# Side-chain replacements in a nanobody against an Ltp family lipoprotein

The site on this bacterial Ltp family lipoprotein poses a mixed chemical problem. Its helices and loops set aromatic rings among polar and charged groups, so a binder must cover greasy surface without stranding hydrogen-bonding partners. All structures and binding effects here are computed, and the predictions may be mistaken.

Target sequence: DHTPLGNSSSSSKESSSNTNNTSSTFSQQQALRSAETYLKYSAFSKKGLINQLEFEGFSNSDATYAAEHCGADWNEQAFKCAQSYLLYSSFSYKGLVDQLKFEGFTSSQAEYGASKAYK

Starting nanobody: QVKLEESGGGLVQAGGSLRLSCAASGRTDGIDFMGWFRQTPGKERELVAAIHLFRRSAHYADSVKGRFTISRDNAKSTVYLQMNSLKPEDTAVYYCAAVDFVLQKAYWGPGTQVTVSS

The predicted pose of the binder on its target:
Amino acid sequence: DHTPLGNSSSSSKESSSNTNNTSSTFSQQQALRSAETYLKYSAFSKKGLINQLEFEGFSNSDATYAAEHCGADWNEQAFKCAQSYLLYSSFSYKGLVDQLKFEGFTSSQAEYGASKAYK
Amino acid sequence: QVKLEESGGGLVQAGGSLRLSCAASGRTDGIDFMGWFRQTPGKERELVAAIHLFRRSAHYADSVKGRFTISRDNAKSTVYLQMNSLKPEDTAVYYCAAVDFVLQKAYWGPGTQVTVSS
């Protein structure tokens, strides 16, 4: 649970911005565990991970929470994704950058990943 | 180790169809990619179609879009390539490939010949 306040969390519509804190907290943690599992077996852009979590039925807000709290370094994810592409296919440098942007990485992340992998 | 075996190749007339299968066996837990490549003599292998198992995406070469479909068997580590409206230029040896993301290792099958006669 992301609220150390504990004992008052269910109470309050408190300050709240209309969220159901109990439901969001539990569902956010489920999305986070799913994200961590995905990252064990593949590399993702932030956008791609959110899309995958939504496919599993998580709300956009829970999927976004998971992507933001899973601990991924999106530059390193771009690098890992680029490495995987280079295991089985040839790319020009520009082609590799373009493929990473297609996967949902930002331009700076794609340049980071491609430049680190293209050696 | 991962072993890949292709099947379904053969001789077919232009306009016809074939369905290739690639079965993966062994330690397949880390495989996050399976795909089909093809090669004609004197040329480099080219990607035909691929499916990313965890990213749930498929990619196709421009020359086969609309004619070929890659799919996966949910119960098995098997992928299929349905090839419709075949043309003589599709003649090649077709190779299955798989990539283990955790080990950063690629595996290749021995290949299956597809010959499209005019």
């Amino acid at each position: 649970d992301h609220t150390p306040l504990g004992n008052s969390s269910s109470s309050s519509k408190e300050s709240s911005s209309n969220t159901n804190n109990t439901s969001s907290t539990f569902s956010q943690q489920q999305a986070l565990r799913s994200a961590e599992t995905y990252l064990k077996y593949s590399a993702f852009s932030k956008k791609g991970l959110i899309n995958q979590l939504e496919f599993e039925g998580f709300s956009n807000s829970d999927a976004t929470y998971a992507a933001e709290h899973c601990g991924a370094d999106w530059n390193e994810q771009a690098f890992k994704c680029a490495q995987s592409y280079l295991l089985y296919s040839s790319f020009s440098y520009k082609g590799l950058v373009d493929q990473l942007k297609f996967e949902g990485f930002t331009s700076s992340q794609a340049e980071y990943g491609a430049s680190k992998a293209y050696k | 180790q991962v072993k890949l075996e292709e099947s379904g190749g053969g001789l077919v007339q232009a306009g016809g169809s074939l369905r290739l299968s690639c079965a993966a066996s062994g330690r397949t837990d880390g495989i996050d990619f399976m795909g089909w490549f093809r090669q004609t003599p004197g040329k480099e292998r080219e990607l035909v179609a691929a499916i990313h198992l965890f990213r749930r995406s498929a990619h196709y070469a421009d020359s086969v879009k609309g004619r070929f479909t890659i799919s996966r068997d949910n119960a098995k580590s098997t992928v299929y390539l349905q090839m419709n409206s075949l043309k003589p230029e599709d003649t090649a040896v077709y190779y299955c490939a798989a990539v283990d993301f955790v080990l950063q290792k690629a595996y290749w099958g021995p290949g299956t010949q597809v010959t499209v006669s005019s």

Numbering runs sequentially along each chain and follows no antibody scheme. Every replacement is in the binder's CDR loops, and each trial is compared with the baseline, the best design so far. The starting nanobody has no reliably modelled position on the target.

## Trial 1: phenylalanine 33 to valine, phenylalanine 54 to tyrosine

Benchmarked against the start, the Val33/Tyr54 variant ranks higher for predicted binding. A defined pose emerges, with Val33 in CDR1 against target Tyr88 and Tyr54 in CDR2 against target Tyr38, Tyr41 and Ser42. Either reduced bulk at 33 or the hydroxyl at 54 could help. Both replacements enter the baseline.

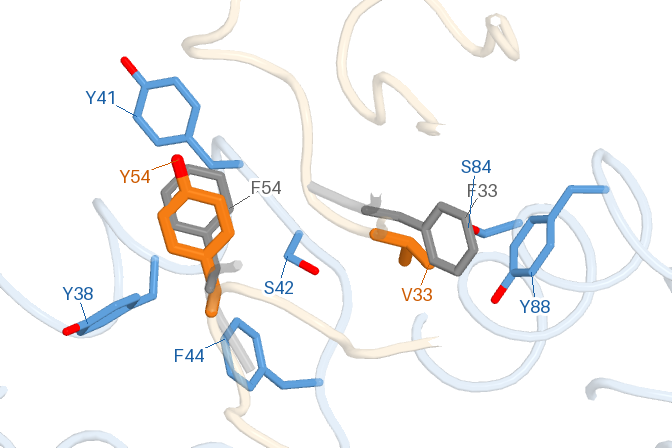
Replacements to Val33 and Tyr54 near target Tyr38, Tyr41 and Tyr88, with old side chains gray, new ones orange and target residues blue. Only one of the repeated predictions is pictured each time, with dashes for its possible hydrogen bonds; the discussion ignores those that don't recur across predictions.

## Trial 2: aspartate 29 to arginine, tyrosine 54 to tryptophan

Taken together, Arg29 and Trp54 appear in the model to disfavor binding strongly. Asp29 in CDR1 only grazes target Tyr41, whereas Tyr54 is well seated. No dependable pose remains, perhaps because the larger indole fits poorly, although the charge reversal may also contribute.

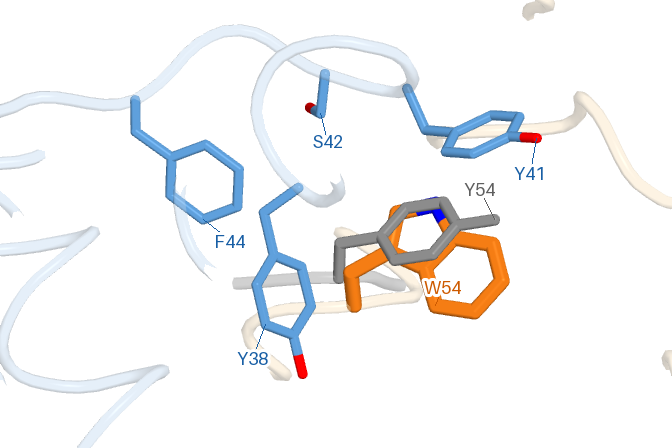
Tyrosine 54 to tryptophan, overlaid on the baseline pose, near target Tyr38, Tyr41 and Ser42.

## Trial 3: aspartate 32 to asparagine, histidine 52 to serine

Given Asn32 and Ser52, the variant is expected to fall short of the baseline in binding. Asp32 in CDR1 hydrogen-bonds to target Ser42, while His52 in CDR2 has no consistent partner. The pose becomes uncertain, possibly because a neutral amide accepts hydrogen bonds more weakly than a carboxylate.

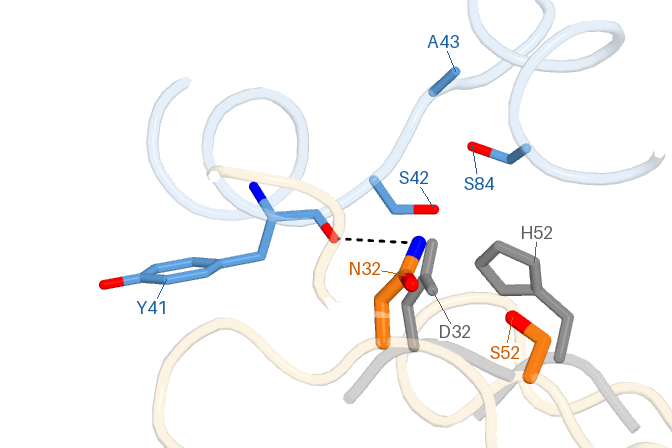
Replacements to Asn32 and Ser52 near target Tyr41, Ser42 and Ser84.

## Trial 4: valine 99 to methionine, valine 102 to glutamate

Carrying Met99 and Glu102, the binder is greatly impaired in predicted binding. In CDR3, Val99 rests on target Tyr88 and Val102 brushes target Lys40 and Tyr41. A longer chain or a new charge may disturb these aromatic surfaces, and the variant has no settled placement.

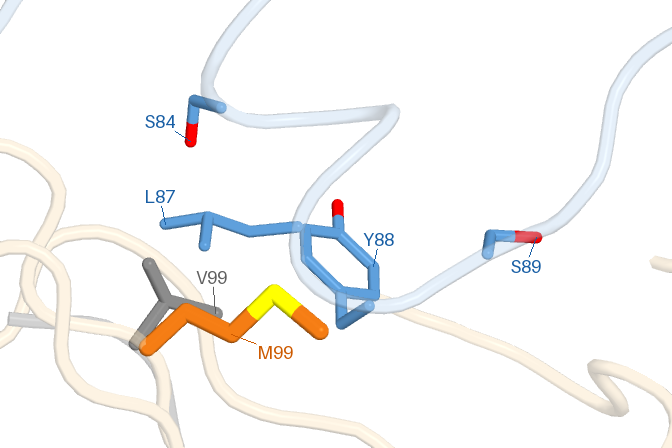
Valine 99 to methionine, overlaid on the baseline pose, near target Leu87 and Tyr88.

## Trial 5: aspartate 29 to glutamate, arginine 56 to lysine

Assessed with Glu29 and Lys56, the binder underperforms the baseline in computed binding. Arg56 in CDR2 hydrogen-bonds to target Gln52 and lies against target Phe55. Both charges are retained, yet the pose is unresolved, so arginine's flat guanidinium or the shorter reach of Asp29 may matter.

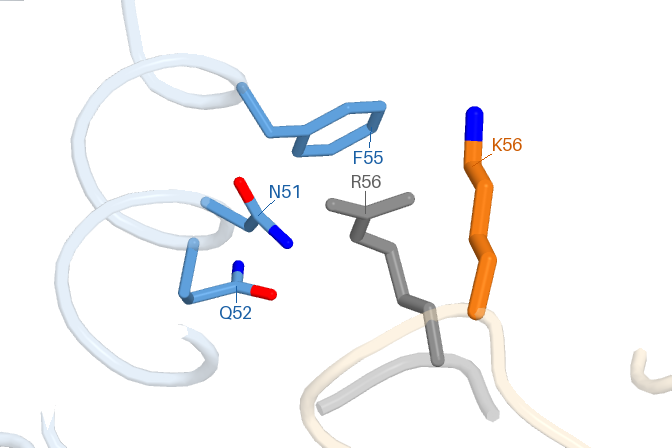
Arginine 56 to lysine, overlaid on the baseline pose, near target Gln52 and Phe55.

## Trial 6: aspartate 32 to glutamine, phenylalanine 101 to tyrosine

Against the baseline, the Gln32/Tyr101 variant ranks far lower for predicted binding and lacks a reliable pose. Phe101 in CDR3 nestles among target Tyr41, Ser42, Ala43 and Lys80, where a hydroxyl may find no room. Glutamine also removes the carboxylate that bonds to target Ser42.

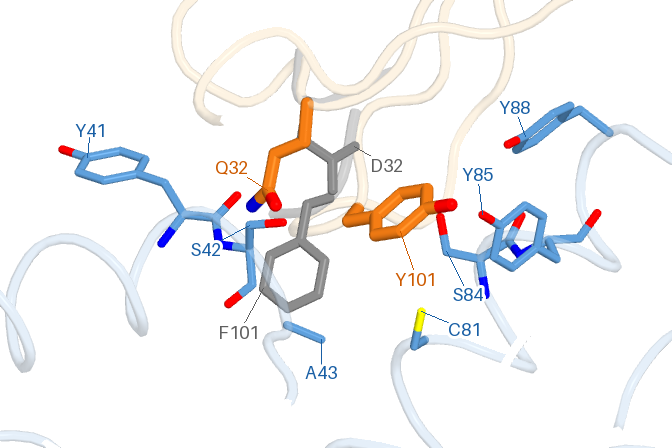
Replacements to Gln32 and Tyr101, overlaid on the baseline pose, near target Tyr41, Ser42 and Ala43.

## Trial 7: tyrosine 54 to aspartate, alanine 58 to glycine

As a pair, Asp54 and Gly58 are predicted to disfavor binding heavily, leaving no clear pose. A small carboxylate probably cannot replace the ring against target Tyr38 and Tyr41. Ala58 only skims target Phe102, but glycine could loosen CDR2.

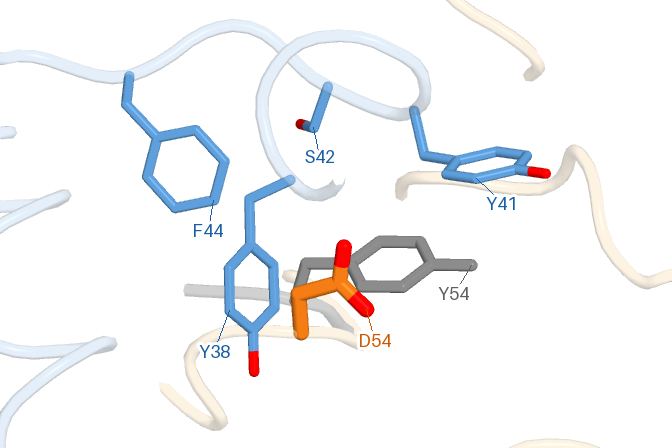
Tyrosine 54 to aspartate, overlaid on the baseline pose, near target Tyr38 and Tyr41.

## Trial 8: valine 33 to leucine, alanine 58 to methionine

With Leu33 and Met58, the variant is expected to surpass the baseline in binding. Leu33 keeps target Tyr88 and also reaches Tyr85, while Met58 makes no lasting contact. Target Tyr88 gains packing from binder Leu47 and hydrogen bonds to the backbone of binder Trp36 and Ala49. Leucine's extra reach is a plausible cause, though it is not isolated. Both replacements are carried forward.

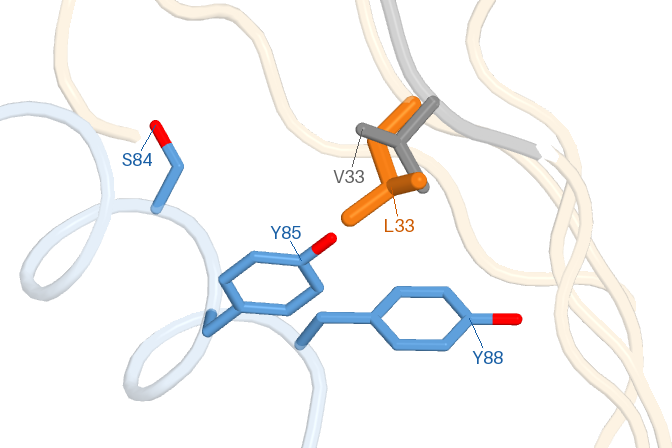
Valine 33 to leucine near target Ser84, Tyr85 and Tyr88.

## Trial 9: arginine 56 to glycine, phenylalanine 101 to arginine

Bearing Gly56 and Arg101, the binder is severely impaired in modelled binding and cannot be placed reliably. Glycine removes the side chain covering target Phe55. Arginine trades the well-packed Phe101 ring for a positive charge near target Lys40 and Lys80, which may repel it.

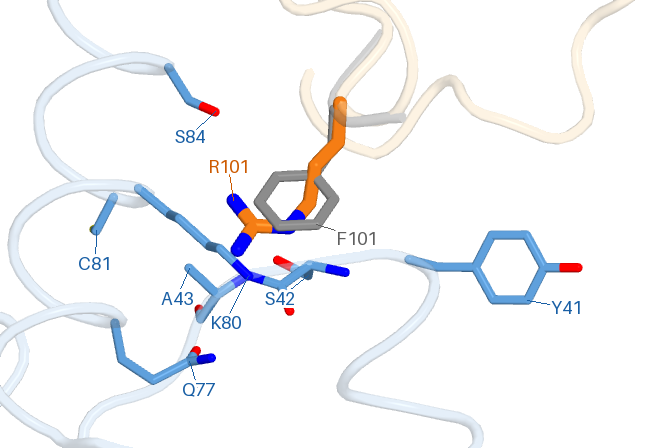
Phenylalanine 101 to arginine, overlaid on the baseline pose, near target Tyr41, Ala43 and Lys80.

## Trial 10: aspartate 32 to tyrosine, tyrosine 54 to leucine

Evaluated with Tyr32 and Leu54, the binder falls far below the baseline in predicted binding. A bulky ring replaces the compact partner of target Ser42, and a branched chain replaces the ring against target Tyr38 and Tyr41. Either mismatch could explain the poorly defined pose.

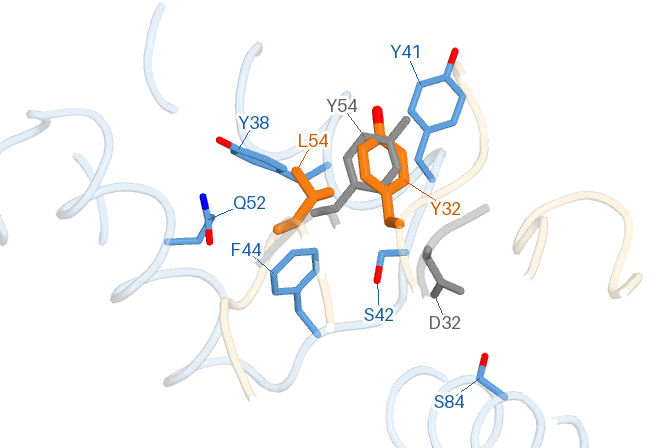
Replacements to Tyr32 and Leu54 near target Tyr38, Tyr41 and Ser42.

## Trial 11: aspartate 29 to serine, aspartate 32 to asparagine

Compared with the baseline, the Ser29/Asn32 variant ranks much lower for computed binding and has no firm pose. CDR1 loses two negative charges beside target Tyr41 and Ser42. Asn32 recurs from trial 3, strengthening the suspicion that target Ser42 prefers a carboxylate.

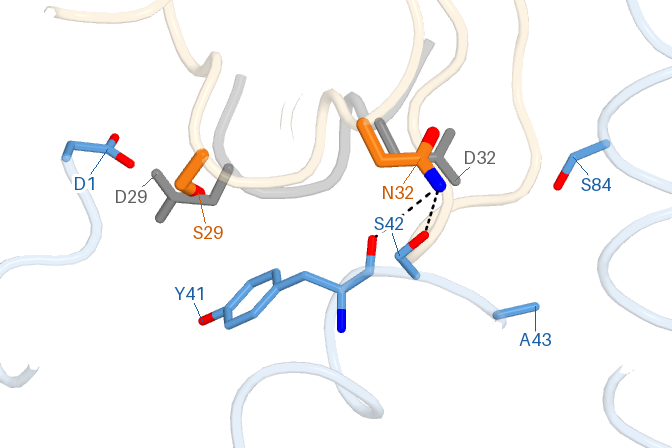
Replacements to Ser29 and Asn32 near target Tyr41 and Ser42.

## Trial 12: histidine 52 to methionine, serine 57 to tryptophan

In combination, Met52 and Trp57 appear to disfavor predicted binding sharply, and the pose becomes doubtful. In this baseline, His52 hydrogen-bonds to and rests on target Tyr85, a bond methionine is ill suited to keep. Ser57 in CDR2 sits just beside target Phe102 and Glu103, where tryptophan may be too large.

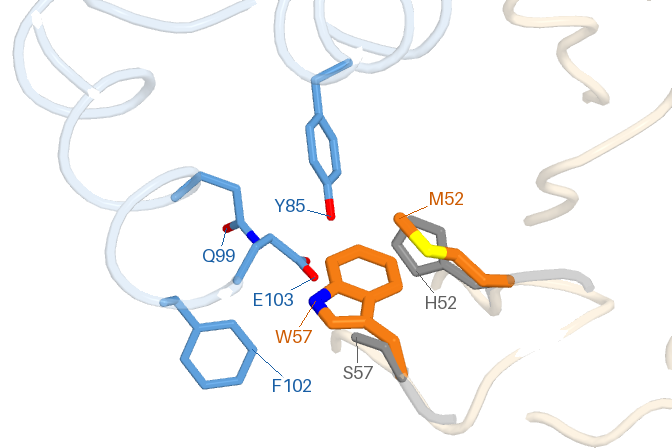
Replacements to Met52 and Trp57, overlaid on the baseline pose, near target Tyr85, Phe102 and Glu103.

## Trial 13: aspartate 29 to methionine, tyrosine 54 to phenylalanine

Given Met29 and Phe54, binding is expected to fall well short of the baseline, with no trustworthy pose. Phenylalanine keeps a ring for target Tyr38 and Tyr41 but drops the hydroxyl, and Asp29 has only a glancing contact to lose. The contacts do not explain so large an effect.

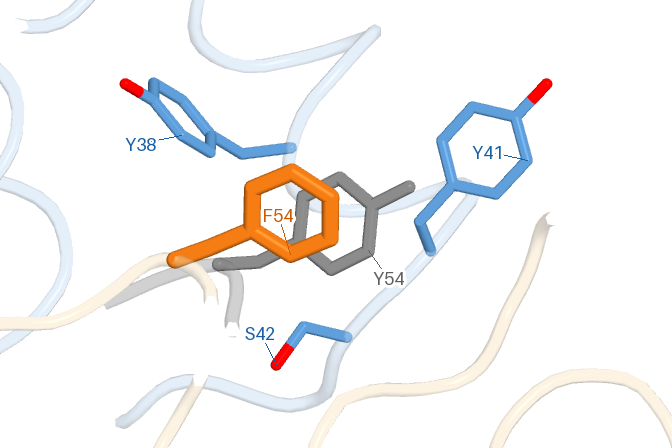
Tyrosine 54 to phenylalanine near target Tyr38, Tyr41 and Ser42.

## Trial 14: histidine 52 to serine, glutamine 104 to histidine

Carrying Ser52 and His104, the binder is greatly improved in predicted binding, although both positions lose contact. Ser52 gives up target Tyr85 and only brushes Ser42, and His104 in CDR3 touches target Leu87 more lightly than glutamine does.

The gains lie elsewhere. Binder Arg55 acquires hydrogen bonds to target Ser42 and Tyr85, and Leu33 adds packing on target Ser84. Meanwhile, binder Ala97 leaves target Tyr88 and Val99 leaves target Ser84. The small serine may make room for Arg55, though histidine's share is unknown. Ser52 also appears in trial 3, where Asn32 or the earlier baseline may mask a benefit. Both replacements join the baseline.

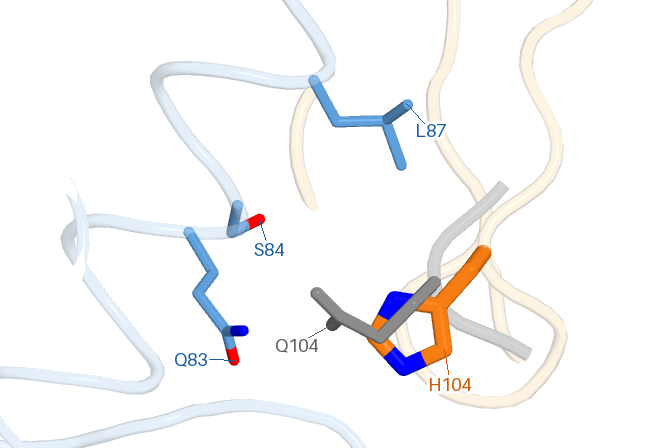
Glutamine 104 to histidine near target Gln83, Ser84 and Leu87.

## Trial 15: leucine 33 to isoleucine, tyrosine 54 to arginine

Tested with Ile33 and Arg54, the binder badly underperforms the baseline in modelled binding. Leu33 spans target Ser84, Tyr85 and Tyr88, which isoleucine's different branching may not match. Arginine also removes the ring facing target Tyr38 and Tyr41, and no convincing pose survives.

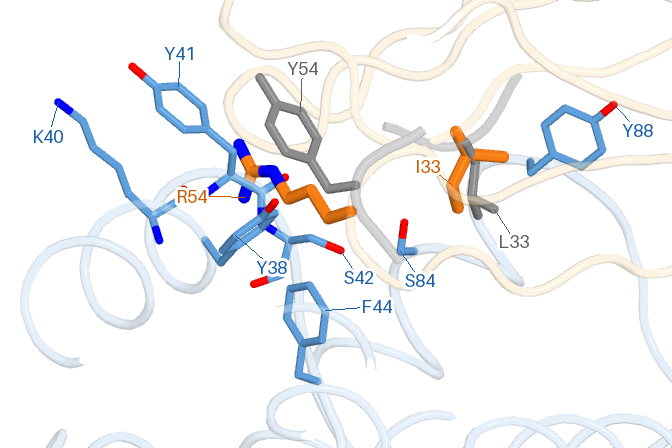
Replacements to Ile33 and Arg54, overlaid on the baseline pose, near target Tyr38, Tyr41 and Tyr88.

## Trial 16: arginine 55 to leucine, phenylalanine 101 to leucine

Benchmarked against the baseline, the Leu55/Leu101 variant ranks far lower for predicted binding, with its placement uncertain. Arg55 in CDR2 forms a salt bridge with target Glu103, lies on Phe44, and hydrogen-bonds to Ser42, Tyr85 and the Ala43 backbone. Leucine's side chain supplies none of these polar links, and at 101 it may underfill the ring's space.

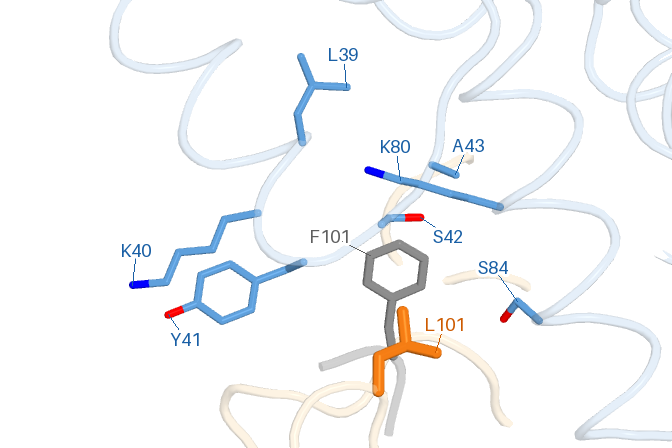
Phenylalanine 101 to leucine, overlaid on the baseline pose, near target Lys40, Tyr41 and Lys80.

## Trial 17: arginine 55 to lysine, phenylalanine 101 to leucine

Taken together, Lys55 and Leu101 are predicted to disfavor binding strongly, again without a dependable pose. Lysine could still pair with target Glu103, but its single amine is unlikely to serve all of arginine's partners. Leu101 is shared with trial 16 and could itself account for both losses.

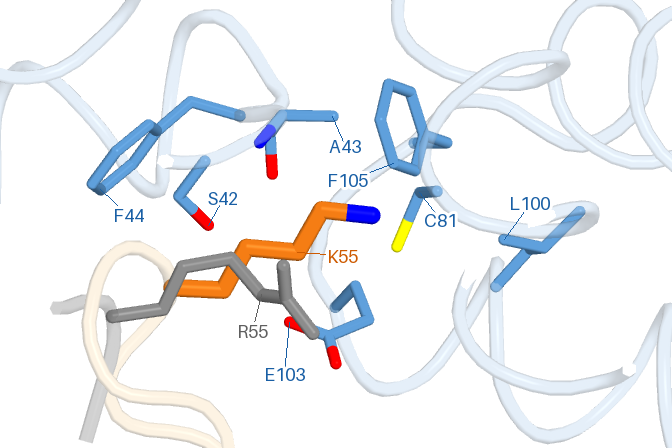
Arginine 55 to lysine, overlaid on the baseline pose, near target Ser42, Phe44 and Glu103.

## Trial 18: aspartate 32 to leucine, serine 57 to glycine

With Leu32 and Gly57, the variant is expected to trail the baseline widely in binding. Asp32 hydrogen-bonds to target Ser42, and Ser57 now does so to target Glu103. Neither new residue has a polar side chain, which may explain the unresolved pose.

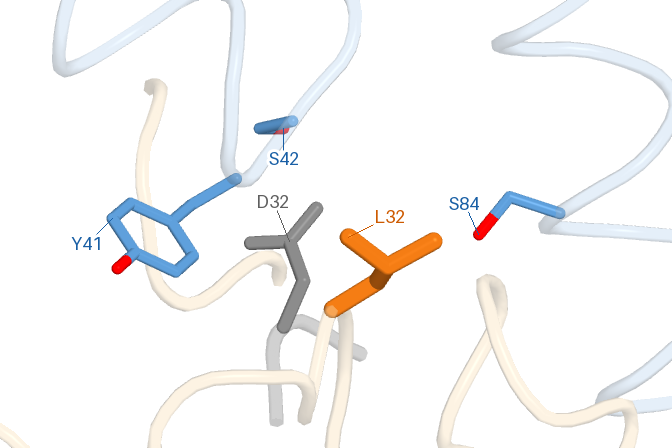
Aspartate 32 to leucine, overlaid on the baseline pose, near target Tyr41 and Ser42.

## Trial 19: leucine 33 to asparagine, methionine 58 to threonine

Bearing Asn33 and Thr58, the binder is heavily impaired in computed binding and has no secure pose. Met58 merely skirts target Gln99 and Phe102. The likelier cause is a polar amide replacing leucine against the rings of target Tyr85 and Tyr88.

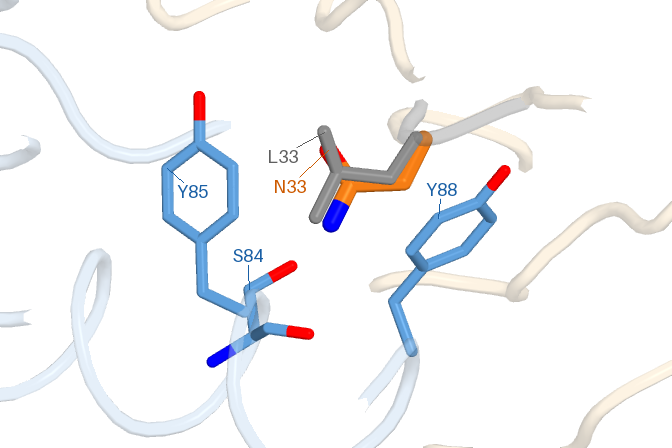
Leucine 33 to asparagine, overlaid on the baseline pose, near target Ser84, Tyr85 and Tyr88.

## What the target asks of a binder

The best design is that of trial 14, which carries Leu33, Ser52, Tyr54, Met58 and His104. Its predicted binding far exceeds that of the start, and its interface is modelled with confidence.

Final nanobody: QVKLEESGGGLVQAGGSLRLSCAASGRTDGIDLMGWFRQTPGKERELVAAISLYRRSMHYADSVKGRFTISRDNAKSTVYLQMNSLKPEDTAVYYCAAVDFVLHKAYWGPGTQVTVSS

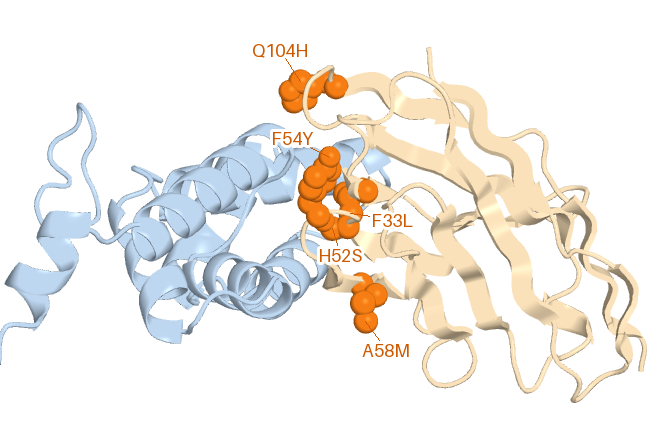
The final complex, with the target pale blue, the binder pale orange and side chains differing from the start as orange spheres.

The predictions favor nonpolar cover for target Tyr88, supplied by binder Leu33, Phe37, Leu47, Ala50 and Val99 and supported by backbone hydrogen bonds. Around target Tyr41, they favor tyrosine at binder position 54 and phenylalanine at 101.

On the polar side, they favor Asp32 facing target Ser42, and Arg55 linking target Ser42, Tyr85 and Glu103, with a small serine at 52. Binder Arg56 serves target Asn51, Gln52 and Phe55, Ser57 bonds to target Glu103, and His59 bonds to target Gln99.

Because every trial changes two residues, these preferences remain inferences. The predictions argue against neutralizing Asp32, making position 33 polar, enlarging Ser57, or exchanging the rings at 54 and 101 or the arginines at 55 and 56, even for close chemical relatives.